# Fitting a nanobody to a bacterial MmcQ/YjbR protein

How can a binder grip a surface where greasy side chains sit among charges of both signs? That was the problem posed by this site on a bacterial DNA-binding protein of the MmcQ/YjbR family. Covering nonpolar groups is usually favorable, but covering a charge strips away its water, a cost that needs a polar partner to repay it.

Target sequence: MRRDFSKTEALMTSLRALCANLPGSEEYVMVHHPAFRVGKKPFAIAGLADTREEPTLTINLGPMMQGELLDDPRFVRSPYIGRHGWVTVQAKALKKVELQRLVLDSWRRVASKKHLKERDGDGIEER

Starting nanobody (VHH): QVQLQESGGGLVQPGGSLRLSCAASGTSSLSFLMGWYRQAPGKERELVASITYGGITFYAESVEGRFTISRDNVKNTLYLQMNSLKPEDTAMYYCRDFLLESWGQGTQVTVSS

The two are predicted to dock like this:
């Protein structure tokens, strides 16, 4: 029986609003988890904690940020991805602005140079 | 593109204070986790302090109680307030955005009697 991810709908509403402004992002299902990817690389995954099935956010912040951020008890190394640099945090432990920054940082790590320029360069052009 | 620029270093007597600043330029903003490193001559760079976007801080044991890291997410500026400075705090101080792999030139802090 699949887990009921209906408990992640509030988190998904937030993620959809954020990702609408991140070039190249698309929502998809990653092994039964609602998720977002850019250039076919995942950067945000919604899930449920084993305890109490609280909504979780799983993101790729890279090994340097992961290594230092694990001193913050809200964050754990993600076992599900198997890739270096992924962390998981319960959504309720994050302020809205923290969630926004984490998702943006994860997208920036996996986005192409083109997508990065589309977001960062638009405000610099003359005219 | 975006660069981190450290400032505020200088020469100070033991027991004195300095406030370091690090500003992001261009259109980029500071990432979720920011920190200060320092490097004394002949030594490896070491993490001095770090701070999350939400204001949670971590300090090296050697500076805890004397240094205070802070950030202004509107101005995209990182700070290090350094009090009760000791000669062993003499080093080049570097701002670090943990999402980025490059280092800036740093700002020199010299504590001498």

Residues are numbered sequentially along each chain, rather than by an antibody scheme. All structures and binding effects here were computed, and would have to be confirmed by experiment.

The largely helical site mixed nonpolar M64, M65, L69, F75, V97 and L102 with acidic E68, D71, D72, E98 and D105 and basic R74, R101 and R108. In the starting model, the nanobody's F32 lay against target L69, F75, E98, R101 and L102, while its L33, F98 and L99 met target M65. Each variant carried one nanobody mutation and was compared with the best design so far.

## 1. I56R

Nanobody I56, in CDR2, only grazed target D72 and R74. With arginine in its place, predicted affinity rose. R56 lay against D72 and formed a salt bridge with it, although nanobody F98 lost contact with target M64. A positive side chain probably suited this acidic loop residue better than a hydrocarbon did. I56R was carried forward.

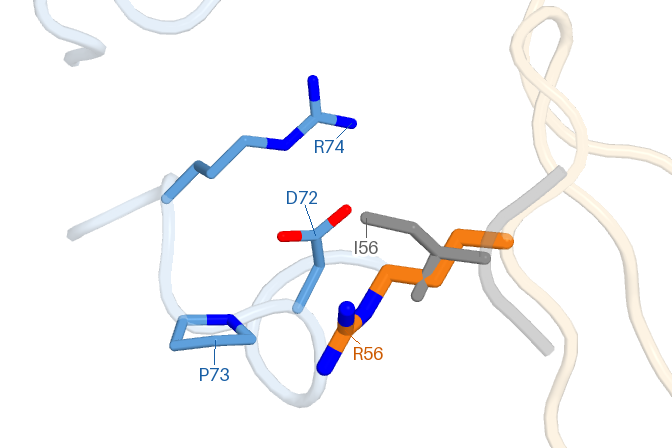
I56R near target D72, P73 and R74, with the old side chain in gray, the new one in orange and target residues in blue. Only one of the repeated predictions is pictured each time, with dashes for its possible hydrogen bonds; a bond that most other predictions lack is treated as absent in the text.

## 2. F58K

Further along CDR2, the ring of F58 rested against target D71 and D72. Replacing it with lysine increased predicted affinity. K58 made salt bridges to target E68 and D71, so the likely gain came from giving these carboxylates a countercharge, which phenylalanine could not supply. F58K joined I56R in the best design so far.

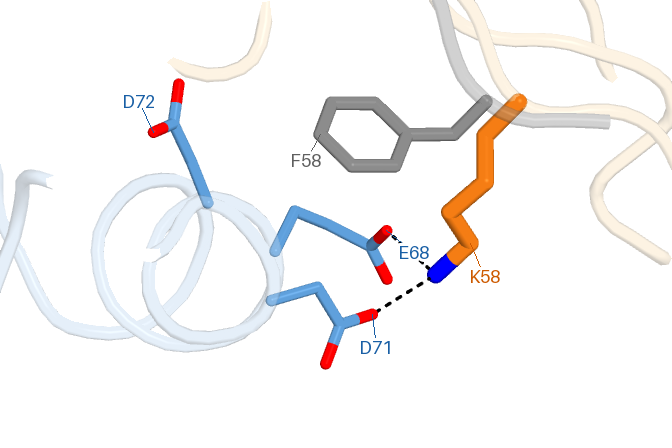
F58K with target E68, D71 and D72.

## 3. T27S

In CDR1, T27 by now had only marginal contact with target D120. Serine left predicted affinity about the same. S27 hydrogen-bonded to the D120 backbone, and nanobody R96 settled against target M64. A hydrogen bond at the rim may be worth little because water competes for it. T27 was kept.

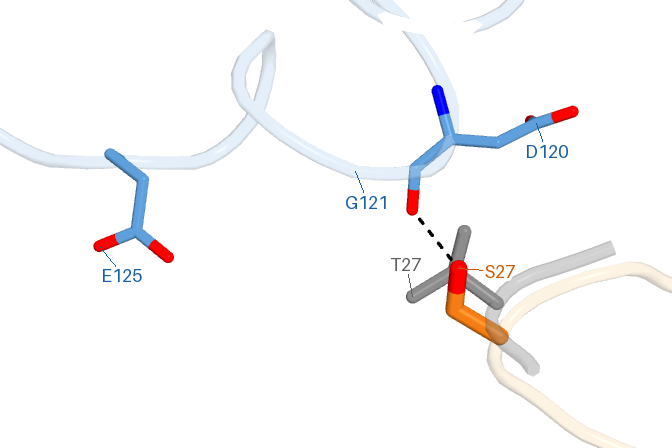
T27S with target D120, G121 and E125.

## 4. S31L

The small CDR1 residue S31 brushed target M65, R101 and D105. When it became leucine, predicted affinity fell sharply. The complex could not be modelled with confidence, so no new contacts could be trusted. Leucine may have been too bulky for this spot beside F32, but that remained a guess. Serine stayed.

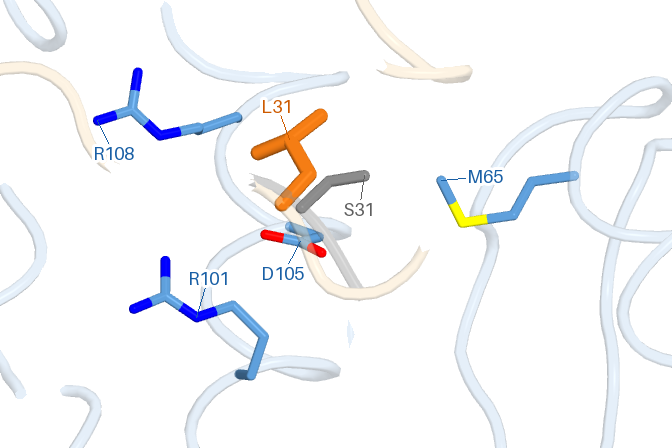
S31L with target M65, R101, D105 and R108.

## 5. R96N

R96, at the base of CDR3, made only slight contact with target M64. Predicted affinity held steady with asparagine. Both N96 and the nanobody's E101 now lay against M64, but placing polar groups by this methionine apparently added little. The mutation was not adopted.

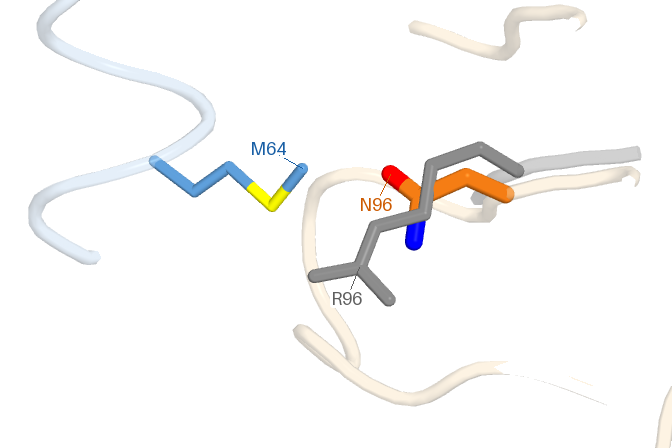
R96N beside target M64.

## 6. Y53N

Y53 in CDR2 leaned on target V97 and R101. Exchanging it for asparagine made no real difference to predicted affinity. N53 still met R101 and formed a hydrogen bond to the V97 backbone, which plausibly made up for the lost ring. Tyrosine remained in the design.

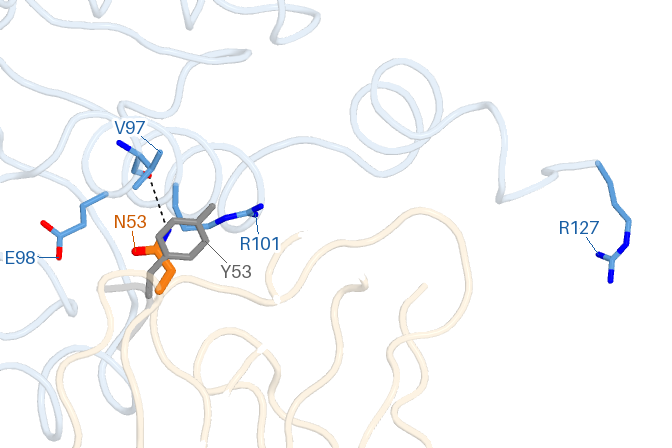
Y53N with target V97, E98, R101 and R127.

## 7. S50E

S50, at the start of CDR2, just reached target E68. A glutamate here left predicted affinity essentially unchanged. E50 pressed against E68, bringing two negative charges close together. The added contact may have offset the repulsion, or nearby nanobody K58 may have softened it. S50 was retained.

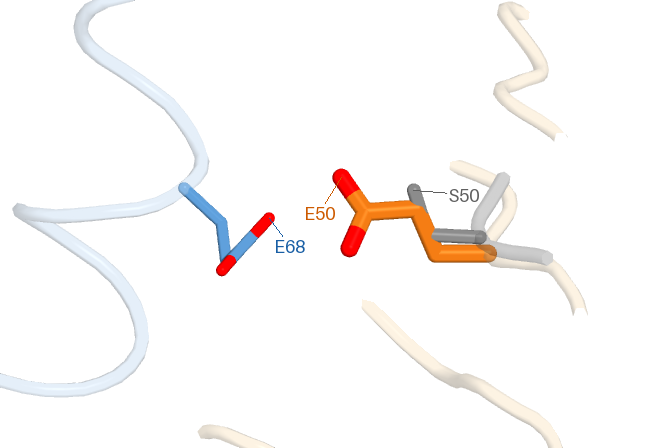
S50E beside target E68.

## 8. L99V

In CDR3, L99 lay against target M65, D105, R108 and R109. Shortening it to valine caused a large decrease in predicted affinity. V99 kept M65 and D105 but reached neither arginine. Elsewhere, nanobody F32 lost target F75, and nanobody L33 lost target L69. Leucine's extra reach therefore seemed to help seat the whole nonpolar center of the interface, and it was kept.

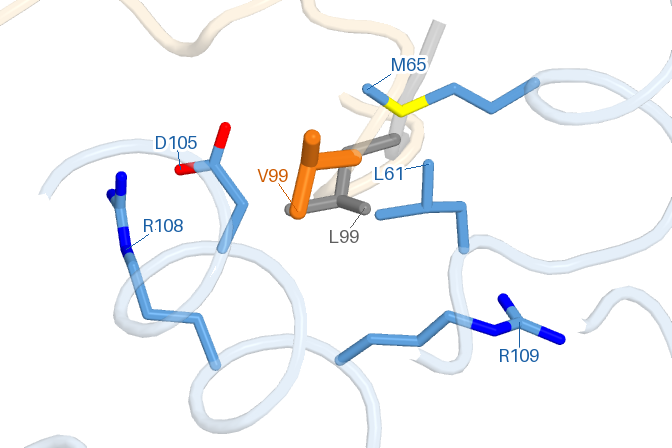
L99V with target L61, M65, D105, R108 and R109.

## 9. R56K

In the best design so far, nanobody R56 rested against target D72, though without the salt bridge seen earlier. Predicted affinity was similar with lysine. K56 formed a salt bridge to D72, suggesting that a long, positive side chain mattered more than the particular charged group. Arginine stayed.

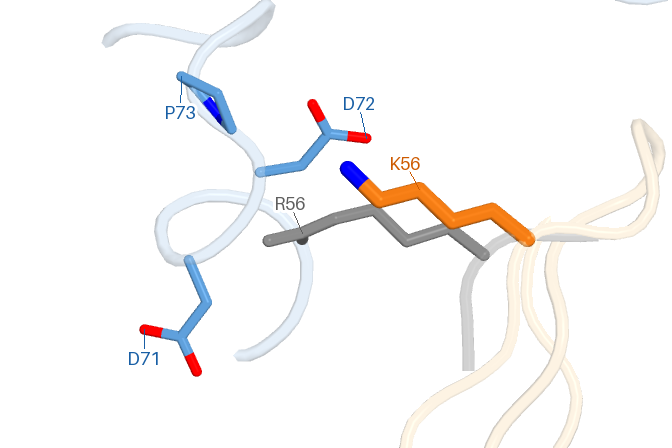
R56K with target D71, D72 and P73.

## 10. T27M

Nanobody T27, with its faint contact to target D120, was next changed to methionine. Predicted affinity neither rose nor fell appreciably. M27 merely skimmed target R108 and apparently found no nonpolar surface to cover. The mutation was set aside.

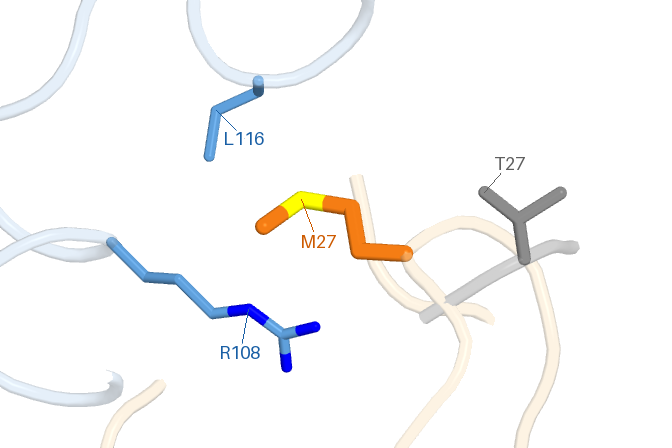
T27M with target R108 and L116, showing the old binder laid onto the new pose.

## 11. S31W

Here tryptophan replaced nanobody S31, the light contact with target M65, R101 and D105. Predicted affinity fell steeply. W31 lay against D105 and R108, and nanobody T27 and S28 gained hydrogen bonds to target R108 and D120, respectively. However, nanobody L30 lost its backbone hydrogen bond to target R101, while F32 and L33 lost target F75 and L69.

The large ring probably displaced CDR1, trading central contacts for peripheral ones. Together with S31L, this suggested that there was little room at position 31, and serine again stayed.

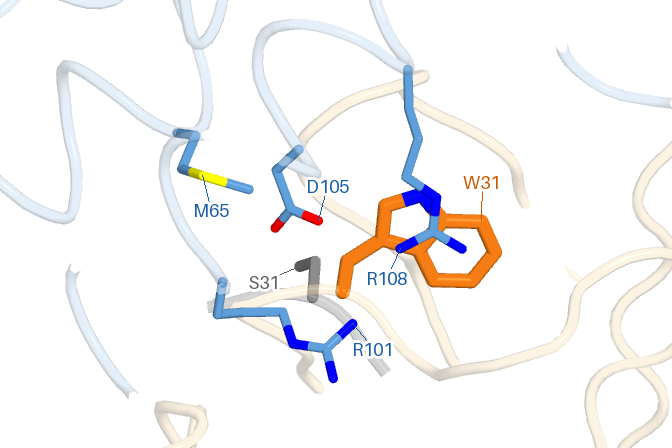
S31W with target M65, R101, D105 and R108.

## 12. L30I

L30 in CDR1 engaged target R101 through a backbone hydrogen bond. Its isomer isoleucine gave much the same predicted affinity. The bond survived, as was reasonable for one that did not involve the side chain. Nanobody T27 and S28 again gained hydrogen bonds to target R108 and D120, with no evident benefit. L30 was left in place.

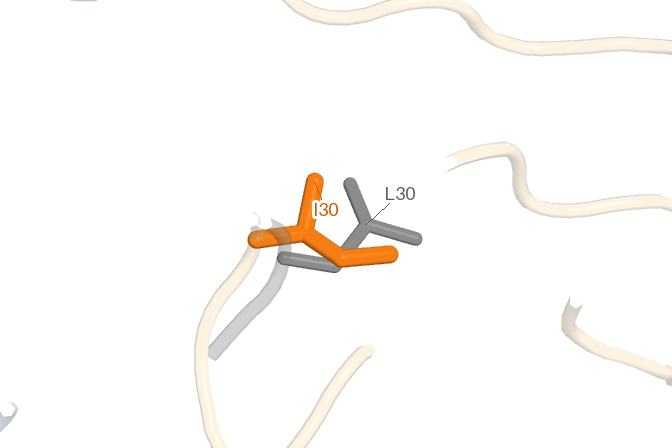
L30I, with no target residue close enough to be drawn.

## 13. Y53S

Nanobody Y53, lying on target V97 and R101, was cut back to serine. Predicted affinity decreased. S53 still touched R101 but no longer engaged V97. Since asparagine had been tolerated, the missing ring alone was an unlikely explanation. More probably, serine was too short to reach V97 either as tyrosine did or by asparagine's hydrogen bond. Y53 was kept.

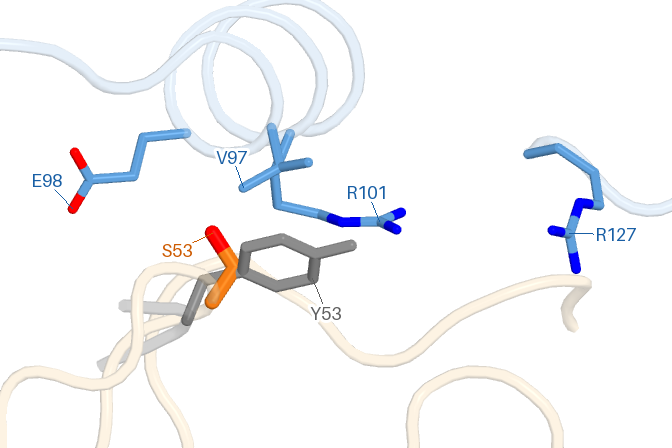
Y53S with target V97, E98, R101 and R127.

## 14. T52E

T52 in CDR2 scarcely met target L69. On mutation to glutamate, predicted affinity increased. E52 lay against target L69 and D72 and formed a salt bridge with target R74. It also came close to the like charges of target D72 and E98, but the new pairing and closer fit evidently outweighed that cost. By contrast, E50 had approached an acid without gaining a salt bridge to the target. T52E was carried forward with I56R and F58K.

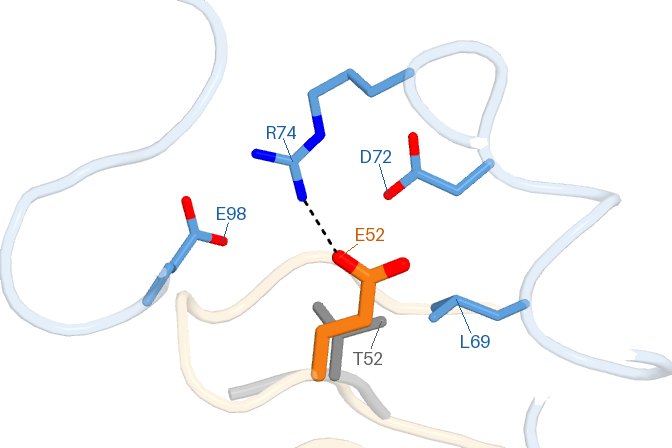
T52E with target L69, D72, R74 and E98.

## 15. S29G

S29 in CDR1 made a hydrogen bond to target R101. Removing its side chain with glycine had little effect on predicted affinity. G29 only glanced off target R108, but nanobody S28 now contacted R108 and bonded to R101 through its backbone. The loop seemed to compensate by using the neighboring residue. S29 was retained.

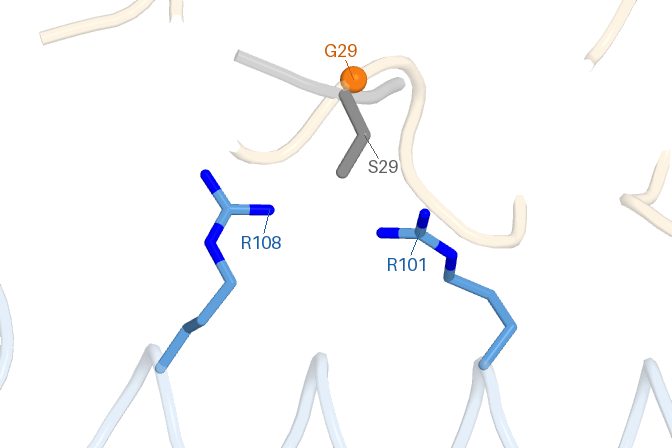
S29G with target R101 and R108.

## 16. G26F

G26 in CDR1 had no consistent contact with the target. With phenylalanine there, predicted affinity stayed level. F26 rested on target I124, near the end of the chain, where flexibility may have limited the value of a nonpolar contact. The mutation was not taken up.

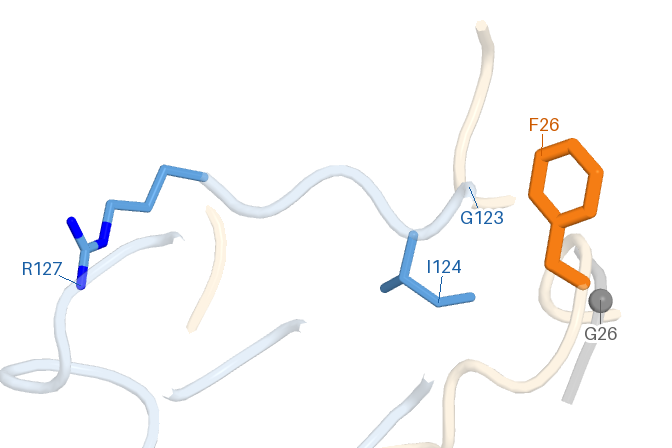
G26F with target G123, I124 and R127.

## The best design overall

Final nanobody: QVQLQESGGGLVQPGGSLRLSCAASGTSSLSFLMGWYRQAPGKERELVASIEYGGRTKYAESVEGRFTISRDNVKNTLYLQMNSLKPEDTAMYYCRDFLLESWGQGTQVTVSS

This design combined T52E, I56R and F58K, all in CDR2. Its predicted affinity was far higher than that of the starting nanobody, and its interface was modelled with confidence. E52 paired with target R74, and K58 with target E68 and D71. R56 lay against target D72 and hydrogen-bonded to the backbone of D71.

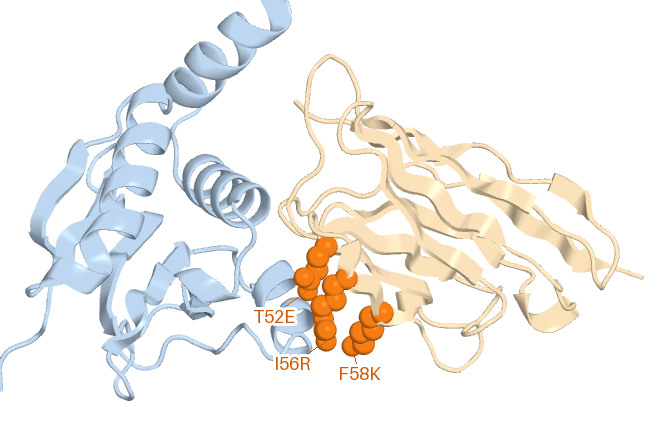
The whole final complex, with the target in pale blue, the binder in pale orange and the side chains that differ from the start as orange spheres.

## What this target wants from a binder

The predictions favored a snug nonpolar center. Nanobody F32 covered the patch around target L69, F75 and L102, while L33, F98 and L99 gathered on target M65. Of these, only L99 was varied, and leucine was strongly preferred to valine. Position 31 favored small serine, and position 53 favored a side chain able to engage target V97, such as tyrosine or asparagine.

Beside that center, the predictions favored charges matched to individual partners: arginine or lysine at nanobody position 56 for target D72, lysine at 58 for target E68 and D71, and glutamate at 52 for target R74. The substitutions tried at nanobody positions 26, 27, 29, 30, 50 and 96 made little difference, even when they added contacts. The changes to avoid, by these predictions, were bulk at 31, a shorter side chain at 99, and a residue at 53 too small to reach target V97.